# Substitutions in a minibinder against an archaeal THUMP domain-containing protein

This site on an archaeal THUMP domain-containing protein mixes nonpolar side chains, exposed backbone groups and charges of both signs across a helix, a strand and nearby loops. A binder has to cover the nonpolar surface while compensating polar groups for the water they lose. Every structure and binding effect described here is computed rather than measured.

Target sequence: MNEFNLLVSSARGNEQEANSELRYLISELGDRSAETSYTPVSGLTVAKTSLDPLRVVRSLRATLKEKPWEFRYVLKVKPVQRVVPTEIEAIGNAVSEKSGAIKDGETFRVSIEKRRSDVSSKEVIDAIATKIPRKVDLRDPGKIVLVEIIGKVAGIAVIPPDGILGIEREKRSLVLQR

Starting minibinder, 67 residues: SFNDANMTKEEQQLYQLVIALKKYKKAVEAGGSQEDEDQYANLLKQGRDVFGDGPEMMQYIAEVLAQ

This is the structural model for those sequences.
Amino acid sequence: MNEFNLLVSSARGNEQEANSELRYLISELGDRSAETSYTPVSGLTVAKTSLDPLRVVRSLRATLKEKPWEFRYVLKVKPVQRVVPTEIEAIGNAVSEKSGAIKDGETFRVSIEKRRSDVSSKEVIDAIATKIPRKVDLRDPGKIVLVEIIGKVAGIAVIPPDGILGIEREKRSLVLQR
Amino acid sequence: SFNDANMTKEEQQLYQLVIALKKYKKAVEAGGSQEDEDQYANLLKQGRDVFGDGPEMMQYIAEVLAQ
């Protein structure tokens, strides 16, 4: 589980179906060799694609608009750009390496999801804040610094505000746009 | 009221606000520019916009800024 670039959410018990669905969806984007695996957390799986994970999220969003019936098990797709040990210094360094995506004049916010770890969320936020010489905006950030902690590993990404594919939310948004 | 091990999304955002406020307060106190003062005021406005200006929230912010 140390080599992944997509984090996938499903209903508890649907992990195998969600992984199979994701592999199919990514194959339609041109990667027929994406690998999926499991995590210790129910409803949370991982994938490794040769495609850019941010591009995958955008492309799957387009697929969702055109063919929403193809999304039966996958509930959320998050890009991951680095996987590091769940340690304050390692997380801070990975964020520092990816912080160039936050351009001059652009704002950011940190988002931490933590499962099966006692690492201090305050210490993670402190380490990240010292690494990023950009302004914070809590409501309308230019970028989100995503930290996904799963036991002994942490996934890190710096993403646009729409960098997470949320199938339920986005289906509902499509219905409300009349 | 932060639980260090299990911060909610709102608690994470509030903590981020507070450490940004501390940074710009220190910059202003060290002879900071008008831009530093404007950013400090902007962060206070964001806090009100996101969390409201209820007494408990404002007391927490004041306590952390006093440290």

Substitutions are always in the binder. Each mutant is compared with the parent sequence, the best design so far, and only an improvement is carried forward.

## 1. Y15F

Following Y15F, how does the binder compare with the parent sequence?

It is predicted to bind comparably. Removing the hydroxyl costs a hydrogen bond to target D126, but the ring still lies against target K122 and I125. Binder I19 gains contact with target I125 and D126, which may compensate.

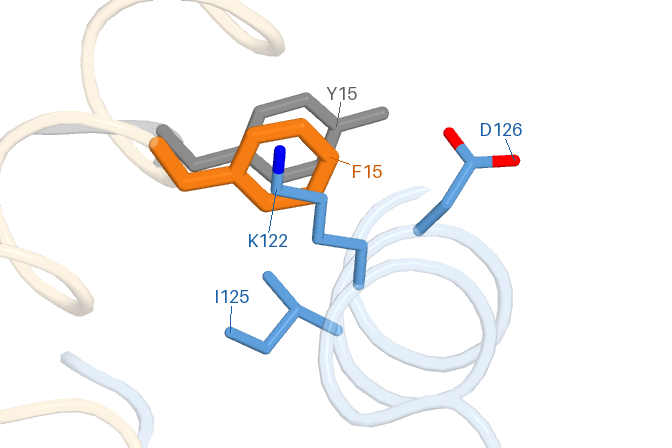
Y15F beside target K122, I125 and D126, with the old side chain gray, the new one orange and target residues blue. Throughout, dashed lines are the polar contacts of just the one model drawn; a bond that most other predictions lack is treated as absent in the text.

## 2. M7Y/E35Y

Is M7Y/E35Y likely to make the binder stickier?

No, it is predicted to be far less sticky. In the parent sequence, M7 rests against target S121 and K122, and E35 forms a salt bridge with target K135. The mutant cannot be placed reliably, so its contacts are unknown, and neither substitution can be blamed alone.

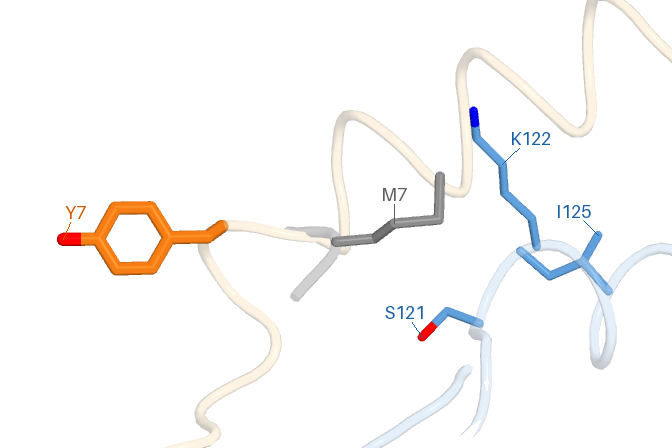
M7Y, with the mutant laid onto the earlier pose, near target S121, K122 and I125.

## 3. A5E

Does A5E improve or worsen binding?

Neither; the prediction looks neutral. The backbone of binder A5 hydrogen-bonds to target K114, whereas glutamate here makes no lasting contact. This loop bond appears dispensable.

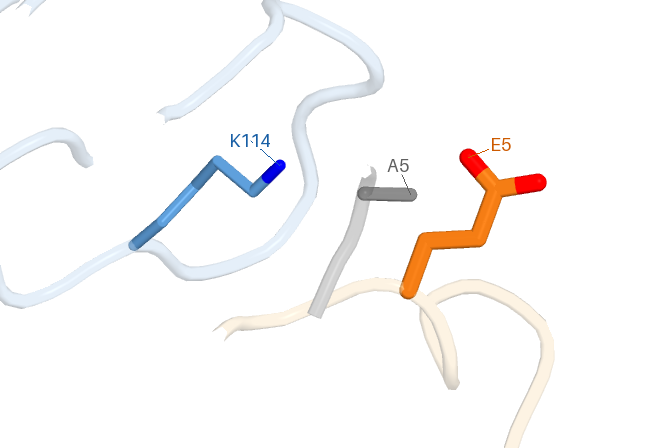
A5E near target K114.

## 4. Q39R

Can the Q39R mutant out-bind the parent sequence?

No, it is predicted to fall short. Arginine touches target K135 as glutamine does, but binder E35 loses its salt bridge to that lysine. Placing like charges together probably outweighs the hydrogen bonds gained elsewhere.

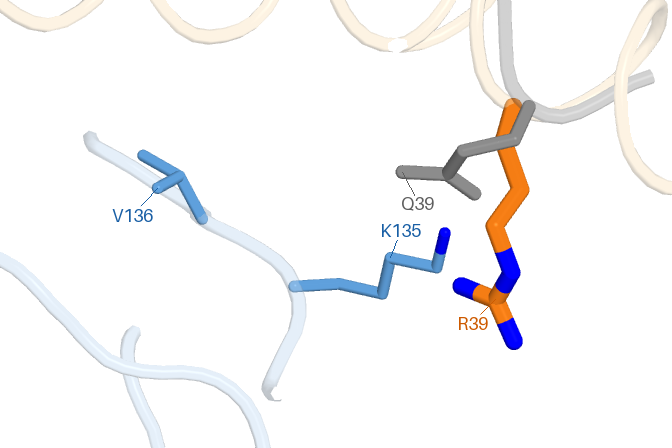
Q39R beside target K135 and V136.

## 5. Q39E

Does Q39E help or hurt?

It helps predicted binding, and Q39E enters the parent sequence. Glutamate on the binder's second helix keeps the contact with target K135 and adds a salt bridge to it. Glutamine and glutamate are similar in size, so charge is the likely cause, consistent with the arginine result.

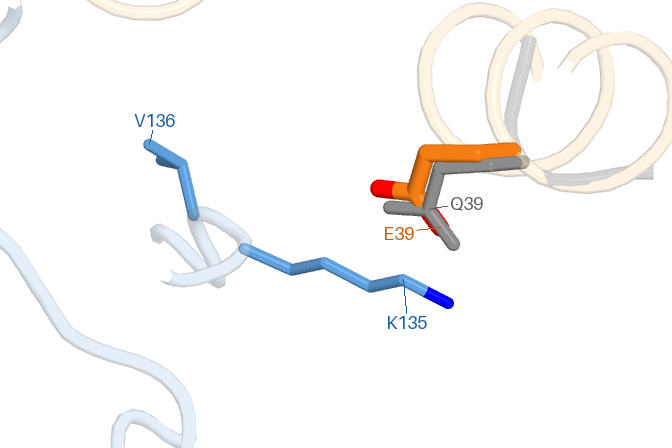
Q39E beside target K135 and V136.

## 6. F51E

If you tried F51E, what outcome would you anticipate?

A decline is predicted. Binder F51, on the second helix, leans against target L138, while glutamate finds no stable partner. A charged group is presumably a poor replacement for a ring covering leucine.

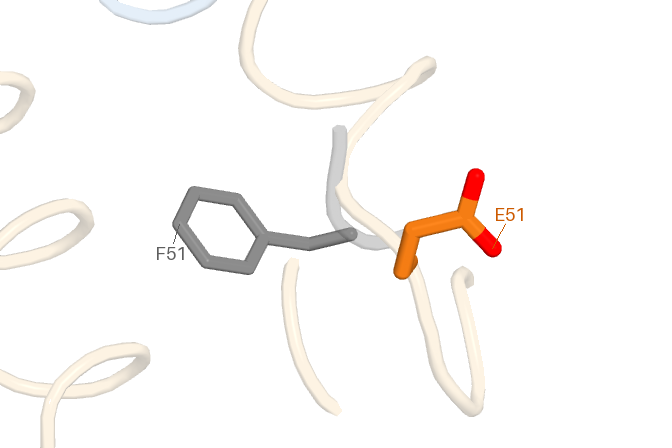
F51E, with the old binder laid onto the new pose and no target residue close enough to draw.

## 7. N3D

With N3D, how does binding compare with that of the parent sequence?

Computed binding is comparable. Neither asparagine nor aspartate at this loop position holds a target contact, so the added charge seems to have nothing to pair with.

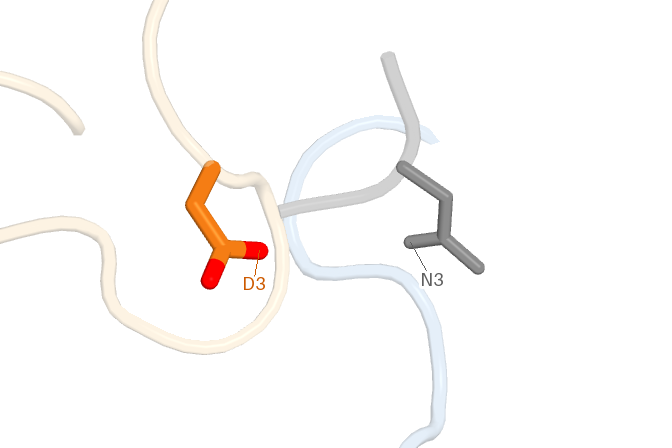
N3D, with the old binder laid onto the new pose and no target residue within drawing range.

## 8. D4L/Q12M

Is D4L/Q12M likely to give a stickier binder?

No, predicted binding is about unchanged. Binder D4 only grazes target S121, whereas L4 touches target K122 and bonds to it backbone to backbone. On the first helix, M12 keeps contact with target I112 and I125 and reaches S121, but loses glutamine's hydrogen bond to the I112 backbone. Gains and losses may cancel.

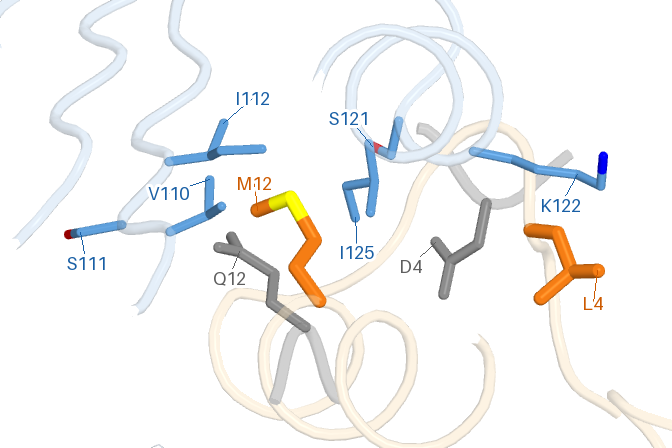
D4L/Q12M among target V110, S111, I112, S121, K122 and I125.

## 9. M7D

Can you tell whether M7D improves or worsens binding?

It looks neutral in the model. Methionine's contacts with target S121 and K122 give way to a salt bridge with target K114 and a hydrogen bond to S121. The binder also shifts, and its Y15 loses the bond to target D126, perhaps offsetting the new pairings.

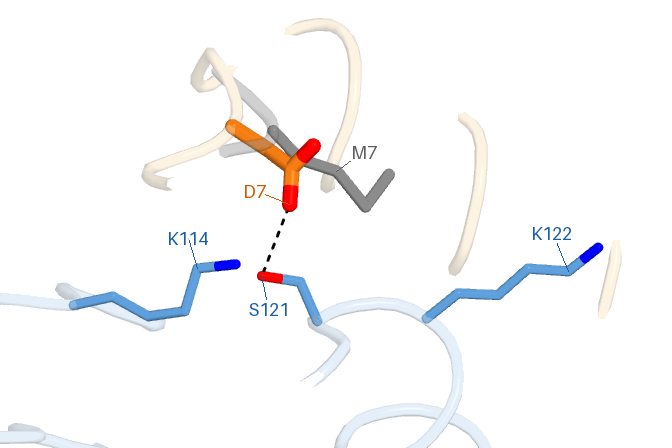
M7D beside target K114, S121 and K122.

## 10. E39D/V50M

Can E39D/V50M out-bind the parent sequence?

No, its predicted binding falls short. The shorter D39 still forms a salt bridge with target K135, while binder position 50 trades target R139 for L138. Binder Q12 and Q13 also lose contacts, suggesting a disturbed fit, but the two substitutions' effects cannot be separated.

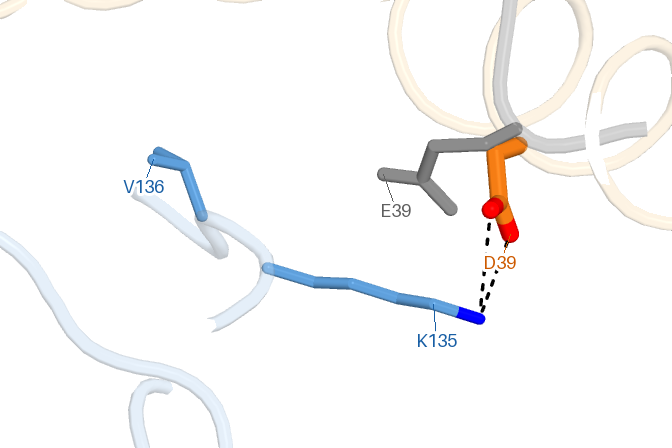
E39D beside target K135 and V136.

## 11. K9Q/A27L

Does K9Q/A27L help or hurt?

It is predicted to help, and both substitutions are carried forward. On the first helix, Q9 keeps lysine's hydrogen bond to the target I112 backbone and exchanges a salt bridge with target E113 for a hydrogen bond to target S111. Binder L17 also regains contact with target L138. Position 27 has no lasting target contact before or after, yet leucine could act through the binder's fold, so the credit belongs to the pair.

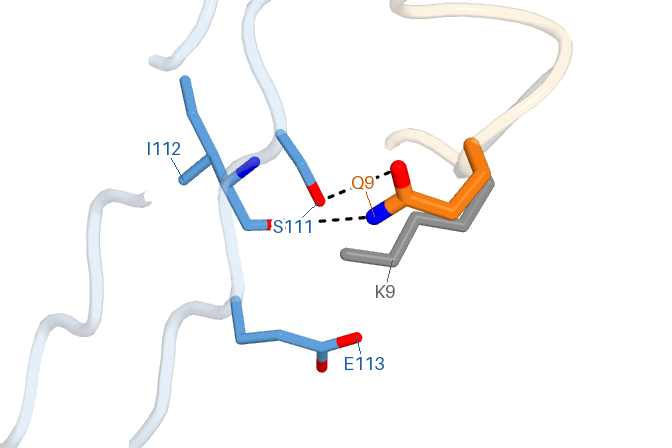
K9Q beside target S111, I112 and E113.

## 12. Q16L

What would you anticipate from Q16L?

Essentially no change is predicted. Leucine gives up glutamine's hydrogen bond to the target V110 backbone, still touches target V110 and I125, and also reaches R109 and V136. Broader nonpolar contact plausibly repays the lost bond.

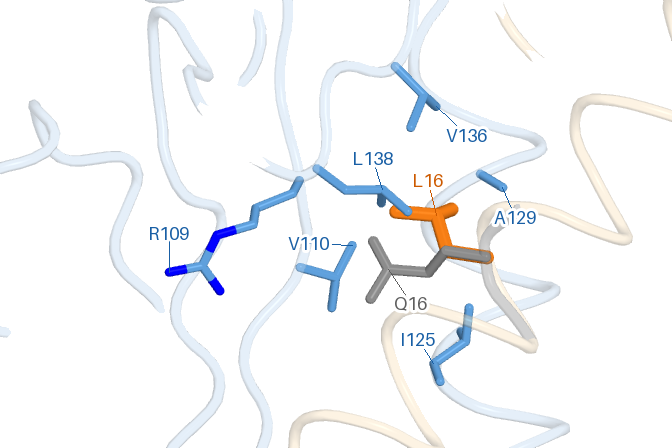
Q16L among target R109, V110, I125, A129, V136 and L138.

## 13. Q12K/Y24Q

Following Q12K/Y24Q, how does the binder compare with the parent sequence?

It binds worse in the model. K12 keeps the hydrogen bond to the target I112 backbone but no longer nestles against I112 and I125, and Q24 loses tyrosine's faint contact with target K135. A charge may suit those isoleucines poorly, although neither substitution is tested alone.

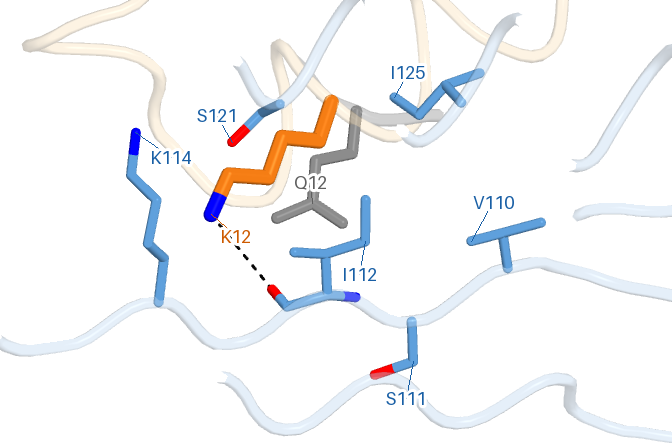
Q12K among target V110, S111, I112, K114, S121 and I125.

## 14. L17M

Is L17M likely to make the binder stickier?

No, it is expected to be less sticky. Both side chains meet target L138 from the first helix, so the contacts do not explain the decline.

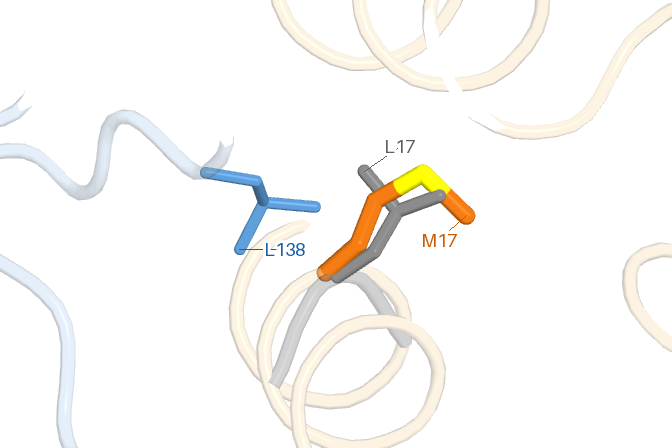
L17M beside target L138.

## 15. D49P

Does D49P improve or worsen binding?

It worsens predicted binding. The backbone of binder D49 hydrogen-bonds to target R139, which proline only brushes. Proline lacks an amide hydrogen and constrains the backbone, so it may distort this part of the second helix.

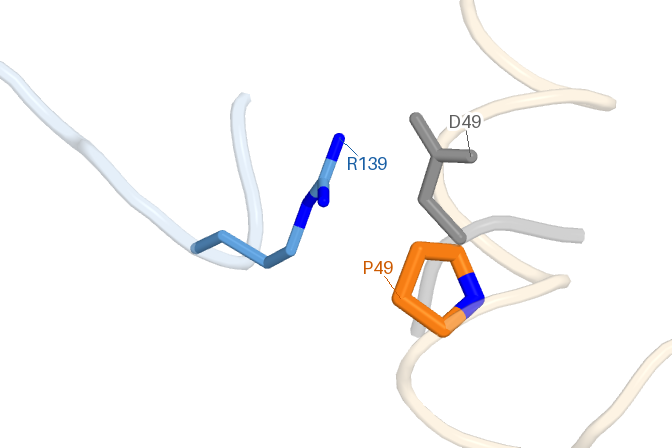
D49P near target R139.

## 16. G54N

Can the G54N mutant out-bind the parent sequence?

Yes, it is predicted to, and G54N is carried forward. Neither residue at this loop position keeps a target contact, so the interface offers no explanation. An effect on the loop's shape is possible.

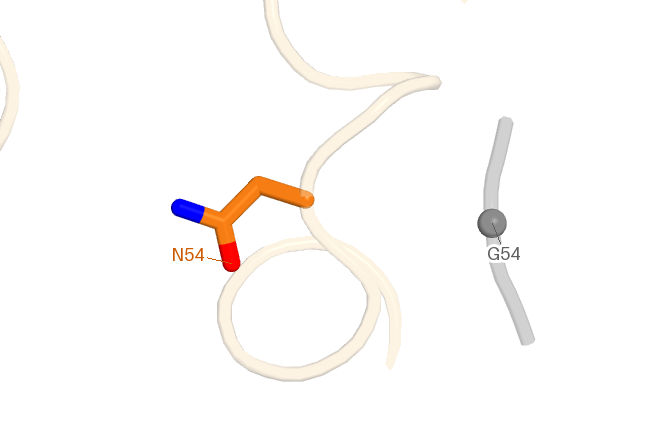
G54N, with the old binder laid onto the new pose and no target residue near enough to show.

## 17. V50S

Does V50S help or hurt?

Neither, according to the prediction. Valine sits against target L138 and R139, while the smaller, polar serine scarcely reaches them. Binder D49 gains contact with R139, possibly making up the difference.

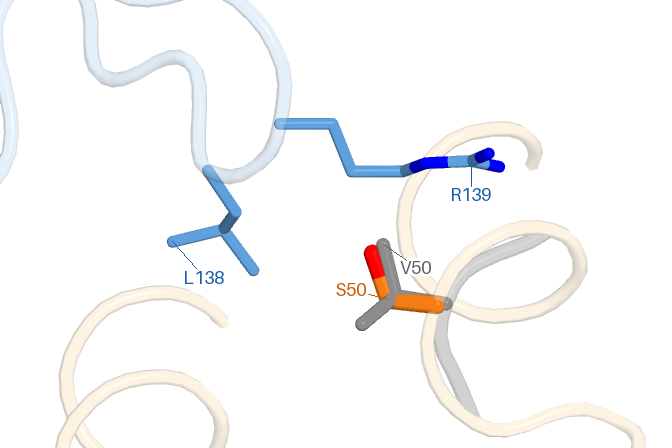
V50S near target L138 and R139.

## What this target wants from a binder

The best design overall is mutant 16, which carries K9Q/A27L/Q39E/G54N and is predicted to bind far better than the start.

Its sequence: SFNDANMTQEEQQLYQLVIALKKYKKLVEAGGSQEDEDEYANLLKQGRDVFGDNPEMMQYIAEVLAQ

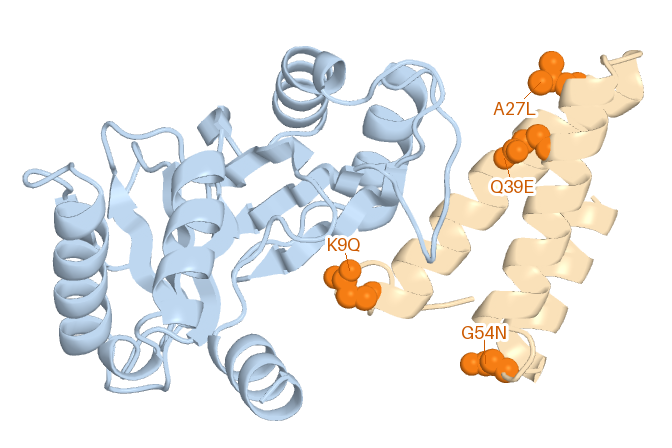
The whole final complex, with the target pale blue, the binder pale orange and side chains that differ from the start as orange spheres.

The predictions favor a first helix that spans the target's strand and helix. Binder glutamines 9, 12 and 16 hydrogen-bond to the target backbone at I112 and V110, and an aromatic ring at 15 covers target K122 and I125. Phenylalanine is tolerated at 15, as are leucine at 16 and, alongside D4L, methionine at 12.

Around target L138, the predictions favor leucine at binder position 17 and phenylalanine at 51, while 50 accepts serine. Binder Q46 bonds to the backbone of this target loop, though no mutant tests it. Facing target K135, glutamate is preferred at 39, even though the final model shows contact there without the salt bridge. Away from the interface, asparagine is favored over glycine at 54.

The predictions argue against a positive charge at binder position 39, glutamate at 51, methionine at 17 and proline at 49. They also disfavor the pairs Q12K/Y24Q, E39D/V50M and, most strongly, M7Y/E35Y.